# Mutating an antibody Fv against a Paraburkholderia surface-adhesin protein E-like domain

The target is a surface-adhesin protein E-like domain-containing protein from Paraburkholderia.

Target sequence: MKKRIVLAMLVASAVAQAAEWQVVSLDATVNSAIEKTMLKRHGSHVLVWERRDYAKLQFTRQGDAYDEALMREDIDCANDTMKFLSMKMTAGGKEVSSVDQETPTMQIQPDSLAYSVERAVCTP

Starting Fv, with VH and VL each numbered sequentially: VH: EVQLVESGGGLVQPGGSLRLSCAASGFTFSNPAAHWVRQAPGKGLEWVASINLKSGLSSYADSVKGRFTISADTSKNTAYLQMNSLRAEDTAVYYCARVDDDDDEYWGQGTLVTVSS VL: DIQMTQSPSSLSASVGDRVTITCRASQSISNFLAWYQQKPGKAPKLLIYSFNTLQSGVPSRFSGSRSGTDFTLTISSLQPEDFATYYCQQEFDLPWTFGQGTKVEIK

Folding the sequences together gives this model.
């Protein structure tokens, strides 16, 4: 039996790394989670990392194939708005592409993925 | 000058097969992708498949998955679309598209595929 | 799948007019929106990618803007060669999807 060295050192390493992912959406095509330990709060704004894991292999226009995206987001809890600050695309845990240009501010719509993120980060 | 030329279209019966080619010239090959997009007569545009030419990794629209295979020959700077088990709803002009190192996108003139009894 | 709803379906305009075409995404697509021009019997031509970046050789009378998930293509002064059908496309998630098109016709 292949006992993962991760099993015994998993508990110690996970605690030592302090990474904590909370799933905010599960879907047959994409799963989304936020990172709980690195939330940064400035007034009504929360900066958060969202990770998306795709069932279907994704492509950039330039042809980079990826199955995971890591997004930096700015959530305004007071006005129910958000924007993406950056996106990193990864395959097999390795970055294959990135976008650093932020979006304009967008209104968060009911029942959207952004709404699930807002509820998770804006609730004390 | 960058040129993309599609070929291999034609008239075929349902259940038949065709192989489309997209030959590129004047293109630096550092951009490793090809995309196929189709347009049914009088209709809009539909993404069909994409491939990374170096890795061979590919993705397909659900409507063609299992019937179409995208591939490439980097030595010939050519992408291919093998279309099997063709249906009437596959009737369209098929375009290929590629992106150069300056993020400029190029399209061929298209090749018509007609699937009819 | 991400739906792209384009409006209007058609419009009539004169040379020199300012023309706007709107495309709404059914969910956030970050900045991954492209605009295409297509003339009858021809391939689509990319005008704008990343919502506001012009492809090389595209005249500066074309511009893109956005408000949230509403994207706009603007032609500041319509020229005779601009009569065509225009499509938006999201490039955020596969399958990439296109709007149904807007036909710009001479008045």
């Amino acid at each position: 039996m292949k006992k993962r060295i991760v099993l015994a050192m998993l508990v110690a390493s996970a605690v030592a790394q302090a990474a904590e992912w909370q799933v905010v959406s599960l879907d047959a095509t994409v799963n989304s989670a936020i990172e709980k330990t690195m939330l940064k709060r400035h007034g009504s704004h929360v900066l958060v990392w969202e990770r998306r894991d795709y069932a279907k292999l994704q492509f950039t226009r330039q042809g980079d194939a990826y199955d995971e995206a890591l997004m930096r987001e700015d959530i305004d809890c007071a006005n129910d708005t958000m924007k993406f600050l950056s996106m990193k695309m990864t395959a097999g845990g390795k970055e294959v592409s990135s976008v650093d240009q932020e979006t304009p501010t967008m209104q968060i719509q009911p029942d959207s993925l952004a709404y699930s993120v807002e509820r998770a980060v804006c609730t004390p | 000058e960058v040129q993309l030329v599609e070929s291999g279209g034609g008239l075929v019966q349902p259940g038949g097969s065709l192989r489309l080619s997209c030959a590129a010239s004047g293109f630096t090959f550092s951009n490793p992708a090809a995309h196929w997009v189709r347009q049914a007569p009088g209709k809009g545009l539909e993404w069909v498949a994409s491939i990374n030419l170096k890795s061979g990794l590919s993705s397909y629209a659900d409507s063609v998955k299992g019937r179409f295979t995208i591939s490439a020959d980097t030595s010939k700077n050519t992408a291919y679309l093998q279309m099997n088990s063709l249906r009437a709803e596959d009737t369209a002009v098929y375009y290929c598209a590629r992106v150069d190192d300056d993020d400029d996108e190029y399209w061929g003139q298209g090749t018509l595929v007609t699937v009819s009894s | 799948d991400i739906q792209m709803t384009q409006s209007p379906s058609s419009l009539s305009a004169s040379v020199g007019d300012r023309v706007t075409i709107t495309c709404r995404a059914s969910q956030s697509i970050s900045n991954f929106l492209a605009w295409y021009q297509q003339k009858p019997g021809k391939a689509p031509k990319l005008l704008i990618y990343s919502f506001n970046t012009l492809q090389s050789g595209v005249p500066s009378r074309f511009s893109g803007s956005r408000s949230g998930t509403d994207f706009t293509l603007t032609i500041s002064s319509l020229q005779p060669e601009d009569f065509a059908t225009y499509y938006c496309q999201q490039e955020f998630d596969l399958p990439w999807t296109f709007g149904q098109g807007t036909k710009v016709e001479i008045k």

All structures and effects here are computational predictions, with no laboratory measurement behind them.

## 1. VH S59P

VH S59, in CDR-H2, hydrogen-bonds to the backbone of target L57 and rests against target F59. With proline in its place, the mutant scores far below the starting design, which remains the incumbent.

No reliable binding pose emerges, so the new contacts cannot be described. Proline lacks the serine hydroxyl and a backbone NH, and it restricts the main chain. It probably removes the hydrogen bond and may also distort a segment whose next residue, VH Y60, bonds to target K56.

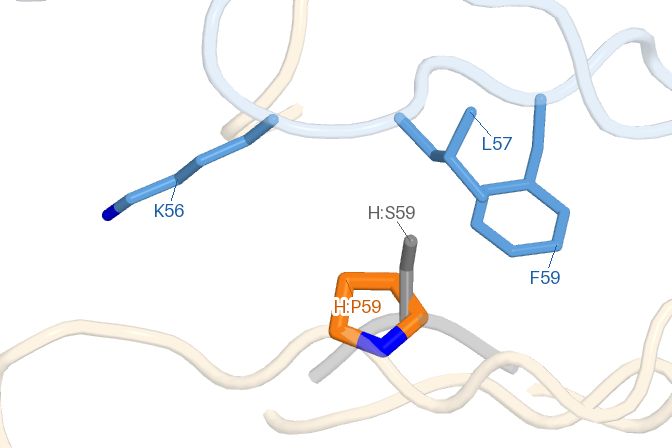
VH S59P beside target K56, L57 and F59, with the old side chain in gray, the new one in orange and target residues in blue. Only one of the repeated predictions is pictured each time, with dashes for its possible hydrogen bonds; a bond that most other predictions lack is treated as absent in the text.

## 2. VH D103G

In CDR-H3, VH D103 hydrogen-bonds to target R61 through its backbone and to target Q62 through its side chain. Changing it to glycine is predicted to be neutral, and the mutation is not kept.

G103 retains the backbone bond to R61 but loses the bond to Q62, while VH N31 gains one to target D64. Either the aspartate side chain contributes little, or the new bond offsets its loss.

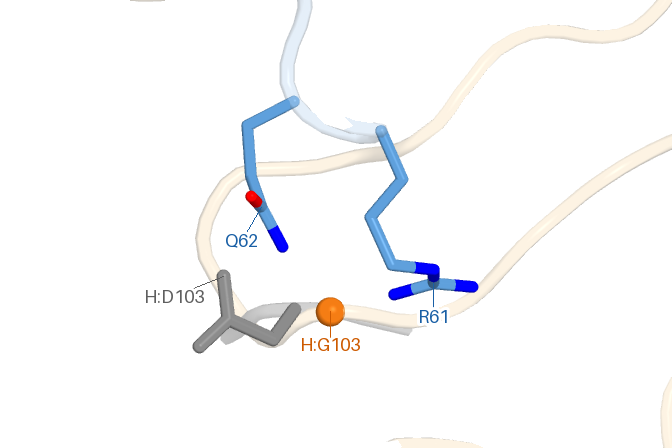
VH D103G with target R61 and Q62.

## 3. VH S50P

This mutant puts proline at VH S50, a CDR-H2 residue lying against target F59. It scores about level with the incumbent, so serine stays.

P50 still meets F59, which now also contacts VH L57, and VH A33 moves from target G63 to Q62. VH H35 loses its hydrogen bond to the backbone of target R61, and VL N31 leaves target T103. These gains and losses may roughly cancel. Unlike VH S59, this serine has no hydrogen bond to the target, which could help explain why proline is tolerated.

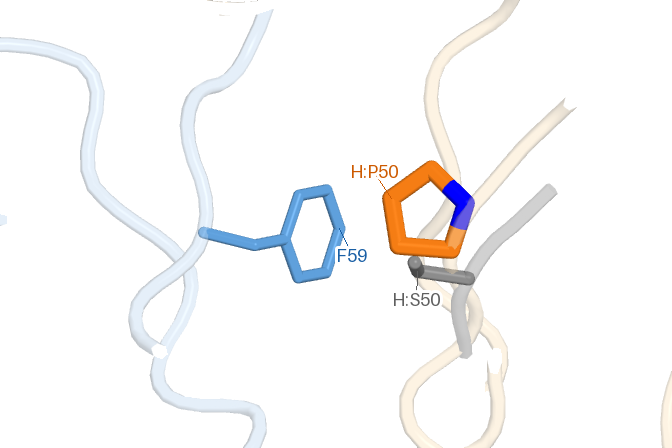
VH S50P next to target F59.

## 4. VH N31L

VH N31, in CDR-H1, only grazes target Q62 and is replaced here by leucine. The predicted effect is negligible, and the incumbent stands.

L31 makes no consistent contact with the target. A hydrophobic side chain generally needs a surface to bury against, and this one apparently finds none.

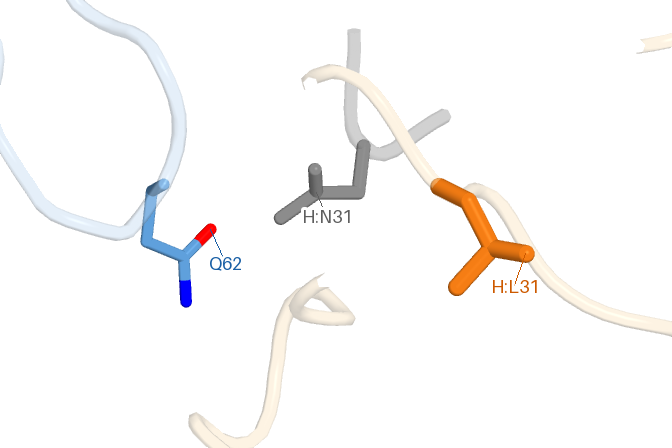
VH N31L and target Q62.

## 5. VL Y49E

The framework residue VL Y49 lies against target R61. Swapping it for glutamate gives a mutant that is predicted to bind more weakly, and tyrosine is retained.

E49 does form a salt bridge with R61, but that arginine already pairs with VH E105 and VL E91. Another carboxylate may crowd like charges and be costly to strip of water. It also gives up an aromatic ring, a good partner for arginine's flat guanidinium group.

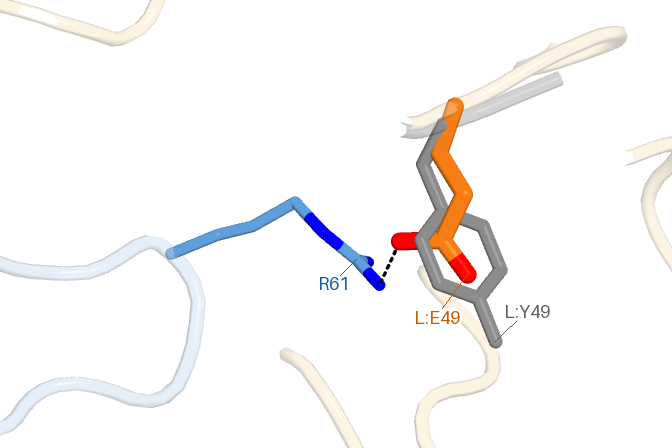
VL Y49E beside target R61.

## 6. VL S28I

VL S28, in CDR-L1, is just within reach of target F84 and M106. With isoleucine here, the mutant outperforms the incumbent in silico and takes its place.

I28 nestles against target M82, F84 and M106, although VL F92 loses contact with target M71 in this model. The two methionines and the phenylalanine form a nonpolar patch, which the larger, branched hydrocarbon probably covers better than a small polar serine can.

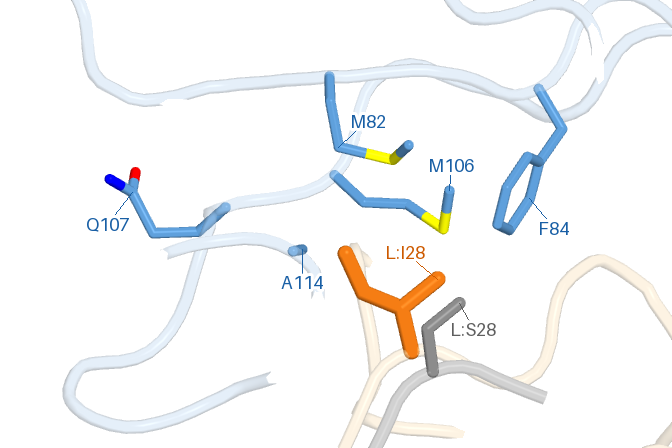
VL S28I with target M82, F84, M106, Q107 and A114.

## 7. VL D93N

In CDR-L3, VL D93 brushes target Y54 and Q58. Its mutation to asparagine, made on top of VL S28I, is predicted to be beneficial and is carried forward.

N93 has the same faint contacts, and elsewhere a hydrogen bond from VH N31 to the backbone of target Q62 disappears, so the contacts do not explain the gain. One possibility is that a neutral amide costs less to partly bury than a carboxylate of the same size.

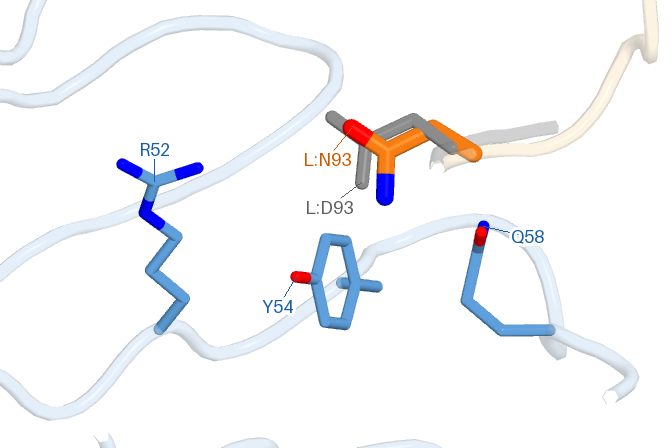
VL D93N near target R52, Y54 and Q58.

## 8. VH P32D

Aspartate replaces VH P32, a CDR-H1 residue in marginal contact with target Q62. The mutant performs much like the incumbent in silico and is set aside.

D32 finds no lasting partner on the target. As at VH position 31, the side chain seems too peripheral for this change to matter.

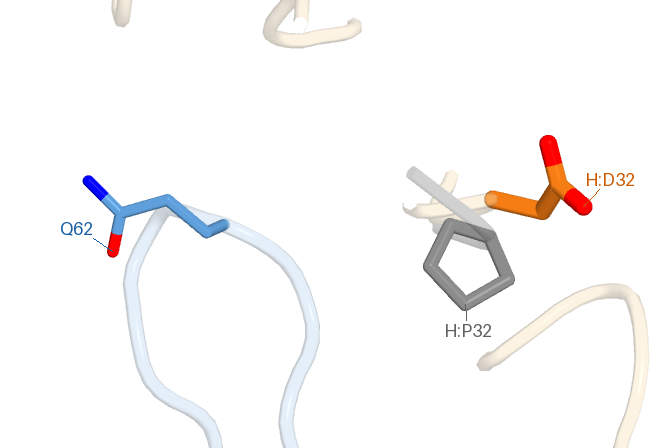
VH P32D and target Q62.

## 9. VL L94Y

VL L94, in CDR-L3, sits against target Q58 and F59, and its backbone hydrogen-bonds to Q58. The predicted effect of tyrosine here is strongly negative, so leucine stays.

Y94 keeps those interactions and also reaches target K56, while VH S59 gains packing against target L57. The contacts alone do not account for so large a drop. The long, rigid ring may strain a site that fits leucine, in which case the added contacts would reflect crowding.

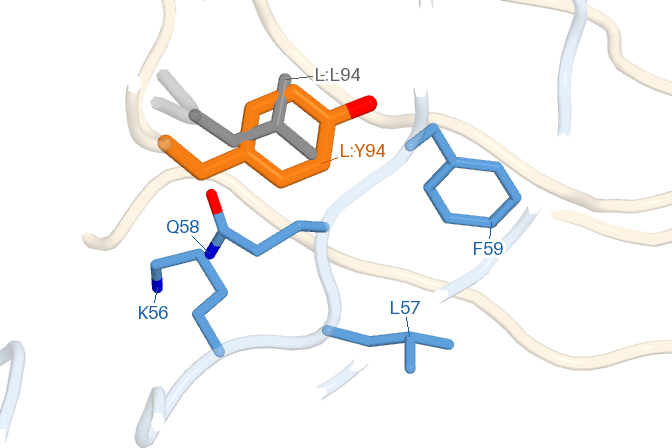
VL L94Y with target K56, L57, Q58 and F59.

## 10. VL W96F

The indole of VL W96, also in CDR-L3, spans target F59, T60 and R61. Reducing it to phenylalanine makes the mutant underperform in silico, and the incumbent is unchanged.

F96 reaches only F59, while VL N93 gains a hydrogen bond to target Q58. The smaller ring likely leaves this stretch of the target less well covered, a loss the new bond does not appear to repay.

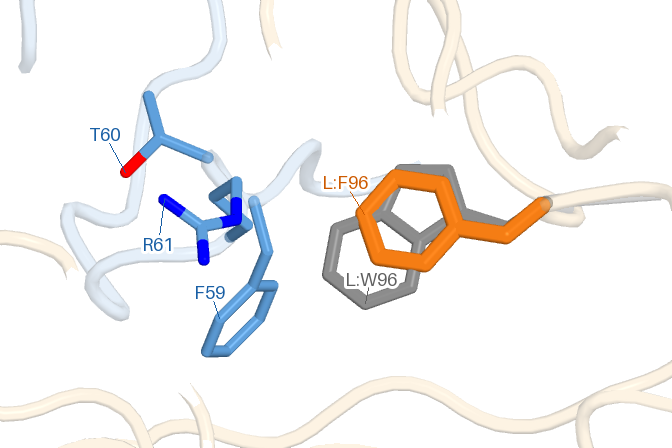
VL W96F beside target F59, T60 and R61.

## 11. VL N93W

The asparagine now at VL position 93, lightly touching target Y54 and Q58, is changed to tryptophan. This mutation is predicted to be deleterious, and asparagine remains.

W93 lies against target Y54 and L113. VL Q27 also gains contact with target S112 and a hydrogen bond to the backbone of target L113. These additions leave the decline unexplained, though fitting in the bulky ring may disturb the loop. Taken together, aspartate, asparagine and tryptophan suggest a preference for a compact, uncharged side chain here.

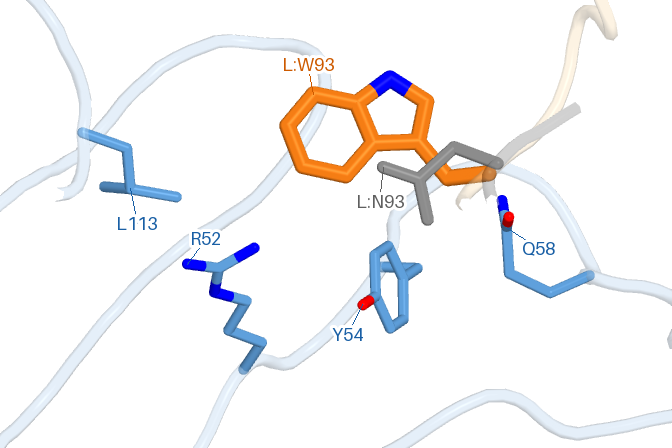
VL N93W with target R52, Y54, Q58 and L113.

## 12. VH A33G

VH A33, in CDR-H1, rests on target G63, and mutation to glycine removes its methyl group. The mutant is predicted to bind more tightly and becomes the incumbent, keeping both earlier VL mutations.

G33 forms a backbone-to-backbone hydrogen bond with target Q62, while VL W96 loses its contact with target R61. Removing the methyl probably lets the two main chains approach closely enough to bond, perhaps helped by glycine's flexibility.

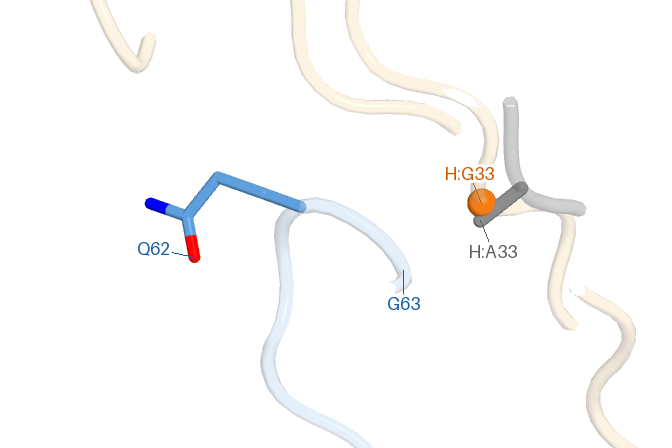
VH A33G next to target Q62 and G63.

## 13. VH E105P

VH E105, in CDR-H3, forms a salt bridge with target R61. With proline substituted, the mutant underperforms by a wide margin in silico and is discarded.

P105 has no stable contact with the target, and the binding pose shifts. Target R61 also loses its hydrogen bond from the VH D103 backbone and its contact with VL Y49, and VL W96 comes away from target F59. The glutamate likely anchors this network, but the loss of its charge cannot be separated from proline's effect on the loop.

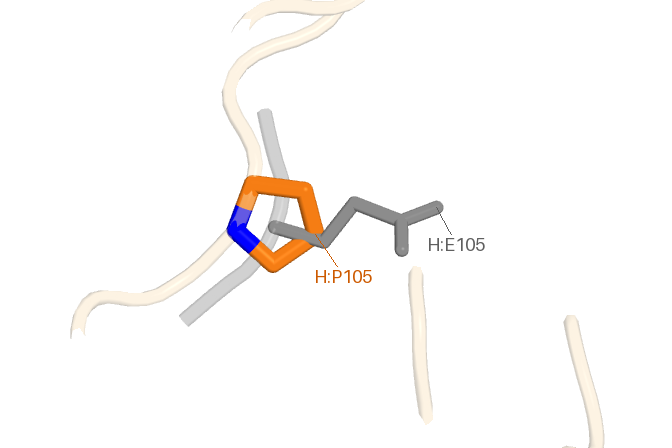
VH E105P, with the previous binder overlaid on the mutant's pose and no target residue near enough to draw.

## 14. VH I51V

VH I51, in CDR-H2, makes only glancing contact with target F59. Shortening it to valine has essentially no predicted effect, and isoleucine is kept.

V51 touches F59 just as lightly. Both residues are β-branched and hydrophobic, so they probably support the loop in the same way.

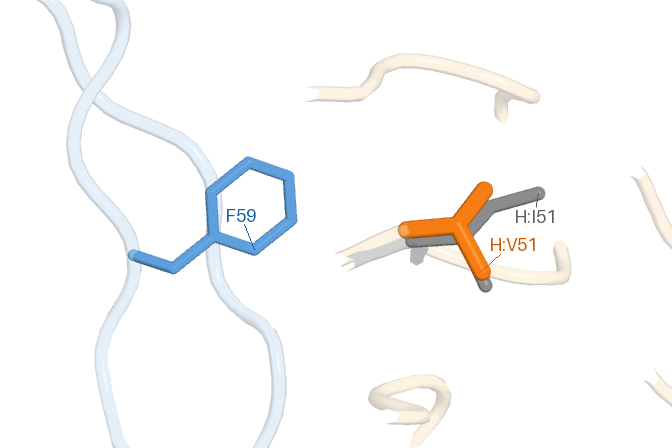
VH I51V and target F59.

## The final design

The best design overall carries VL S28I, VL D93N and VH A33G. It scores far above the starting Fv, and its interface is predicted with confidence.

Final sequence: VH: EVQLVESGGGLVQPGGSLRLSCAASGFTFSNPGAHWVRQAPGKGLEWVASINLKSGLSSYADSVKGRFTISADTSKNTAYLQMNSLRAEDTAVYYCARVDDDDDEYWGQGTLVTVSS VL: DIQMTQSPSSLSASVGDRVTITCRASQIISNFLAWYQQKPGKAPKLLIYSFNTLQSGVPSRFSGSRSGTDFTLTISSLQPEDFATYYCQQEFNLPWTFGQGTKVEIK

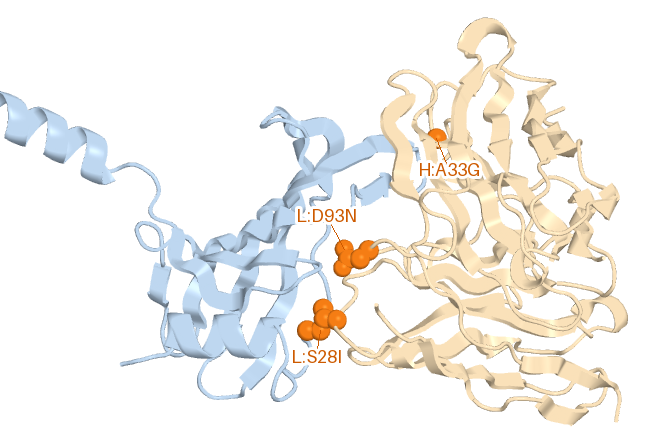
The whole final complex, with the target in pale blue, the binder in pale orange and side chains that differ from the start as orange spheres.

## What this target wants from a binder

The predictions favor a close grip on target residues K56 to G63. Target R61 is held by the acidic VH E105 and VL E91, the aromatic VL Y49 and the backbone of VH position 103. Around target L57 to T60, the preferred residues are a hydrogen-bonding serine at VH 59, leucine at VL 94 and the broad tryptophan ring at VL 96. Glycine at VH 33 suits a backbone pairing with target Q62.

A second, nonpolar surface calls for hydrophobic side chains: VL I28 against target M82, F84 and M106, with VL F32 and F92 on target M87. At VL 93, a compact neutral amide fares best of the residues tried. The mutations tested at VH 31, 32, 50, 51 and 103 make little difference.

The predictions argue against proline at VH 59 or 105, a further acid at VL 49, bulky aromatics at VL 93 or 94, and a smaller ring at VL 96. Extra contacts alone are a poor guide, since several mutants gain them and are still predicted to bind more weakly.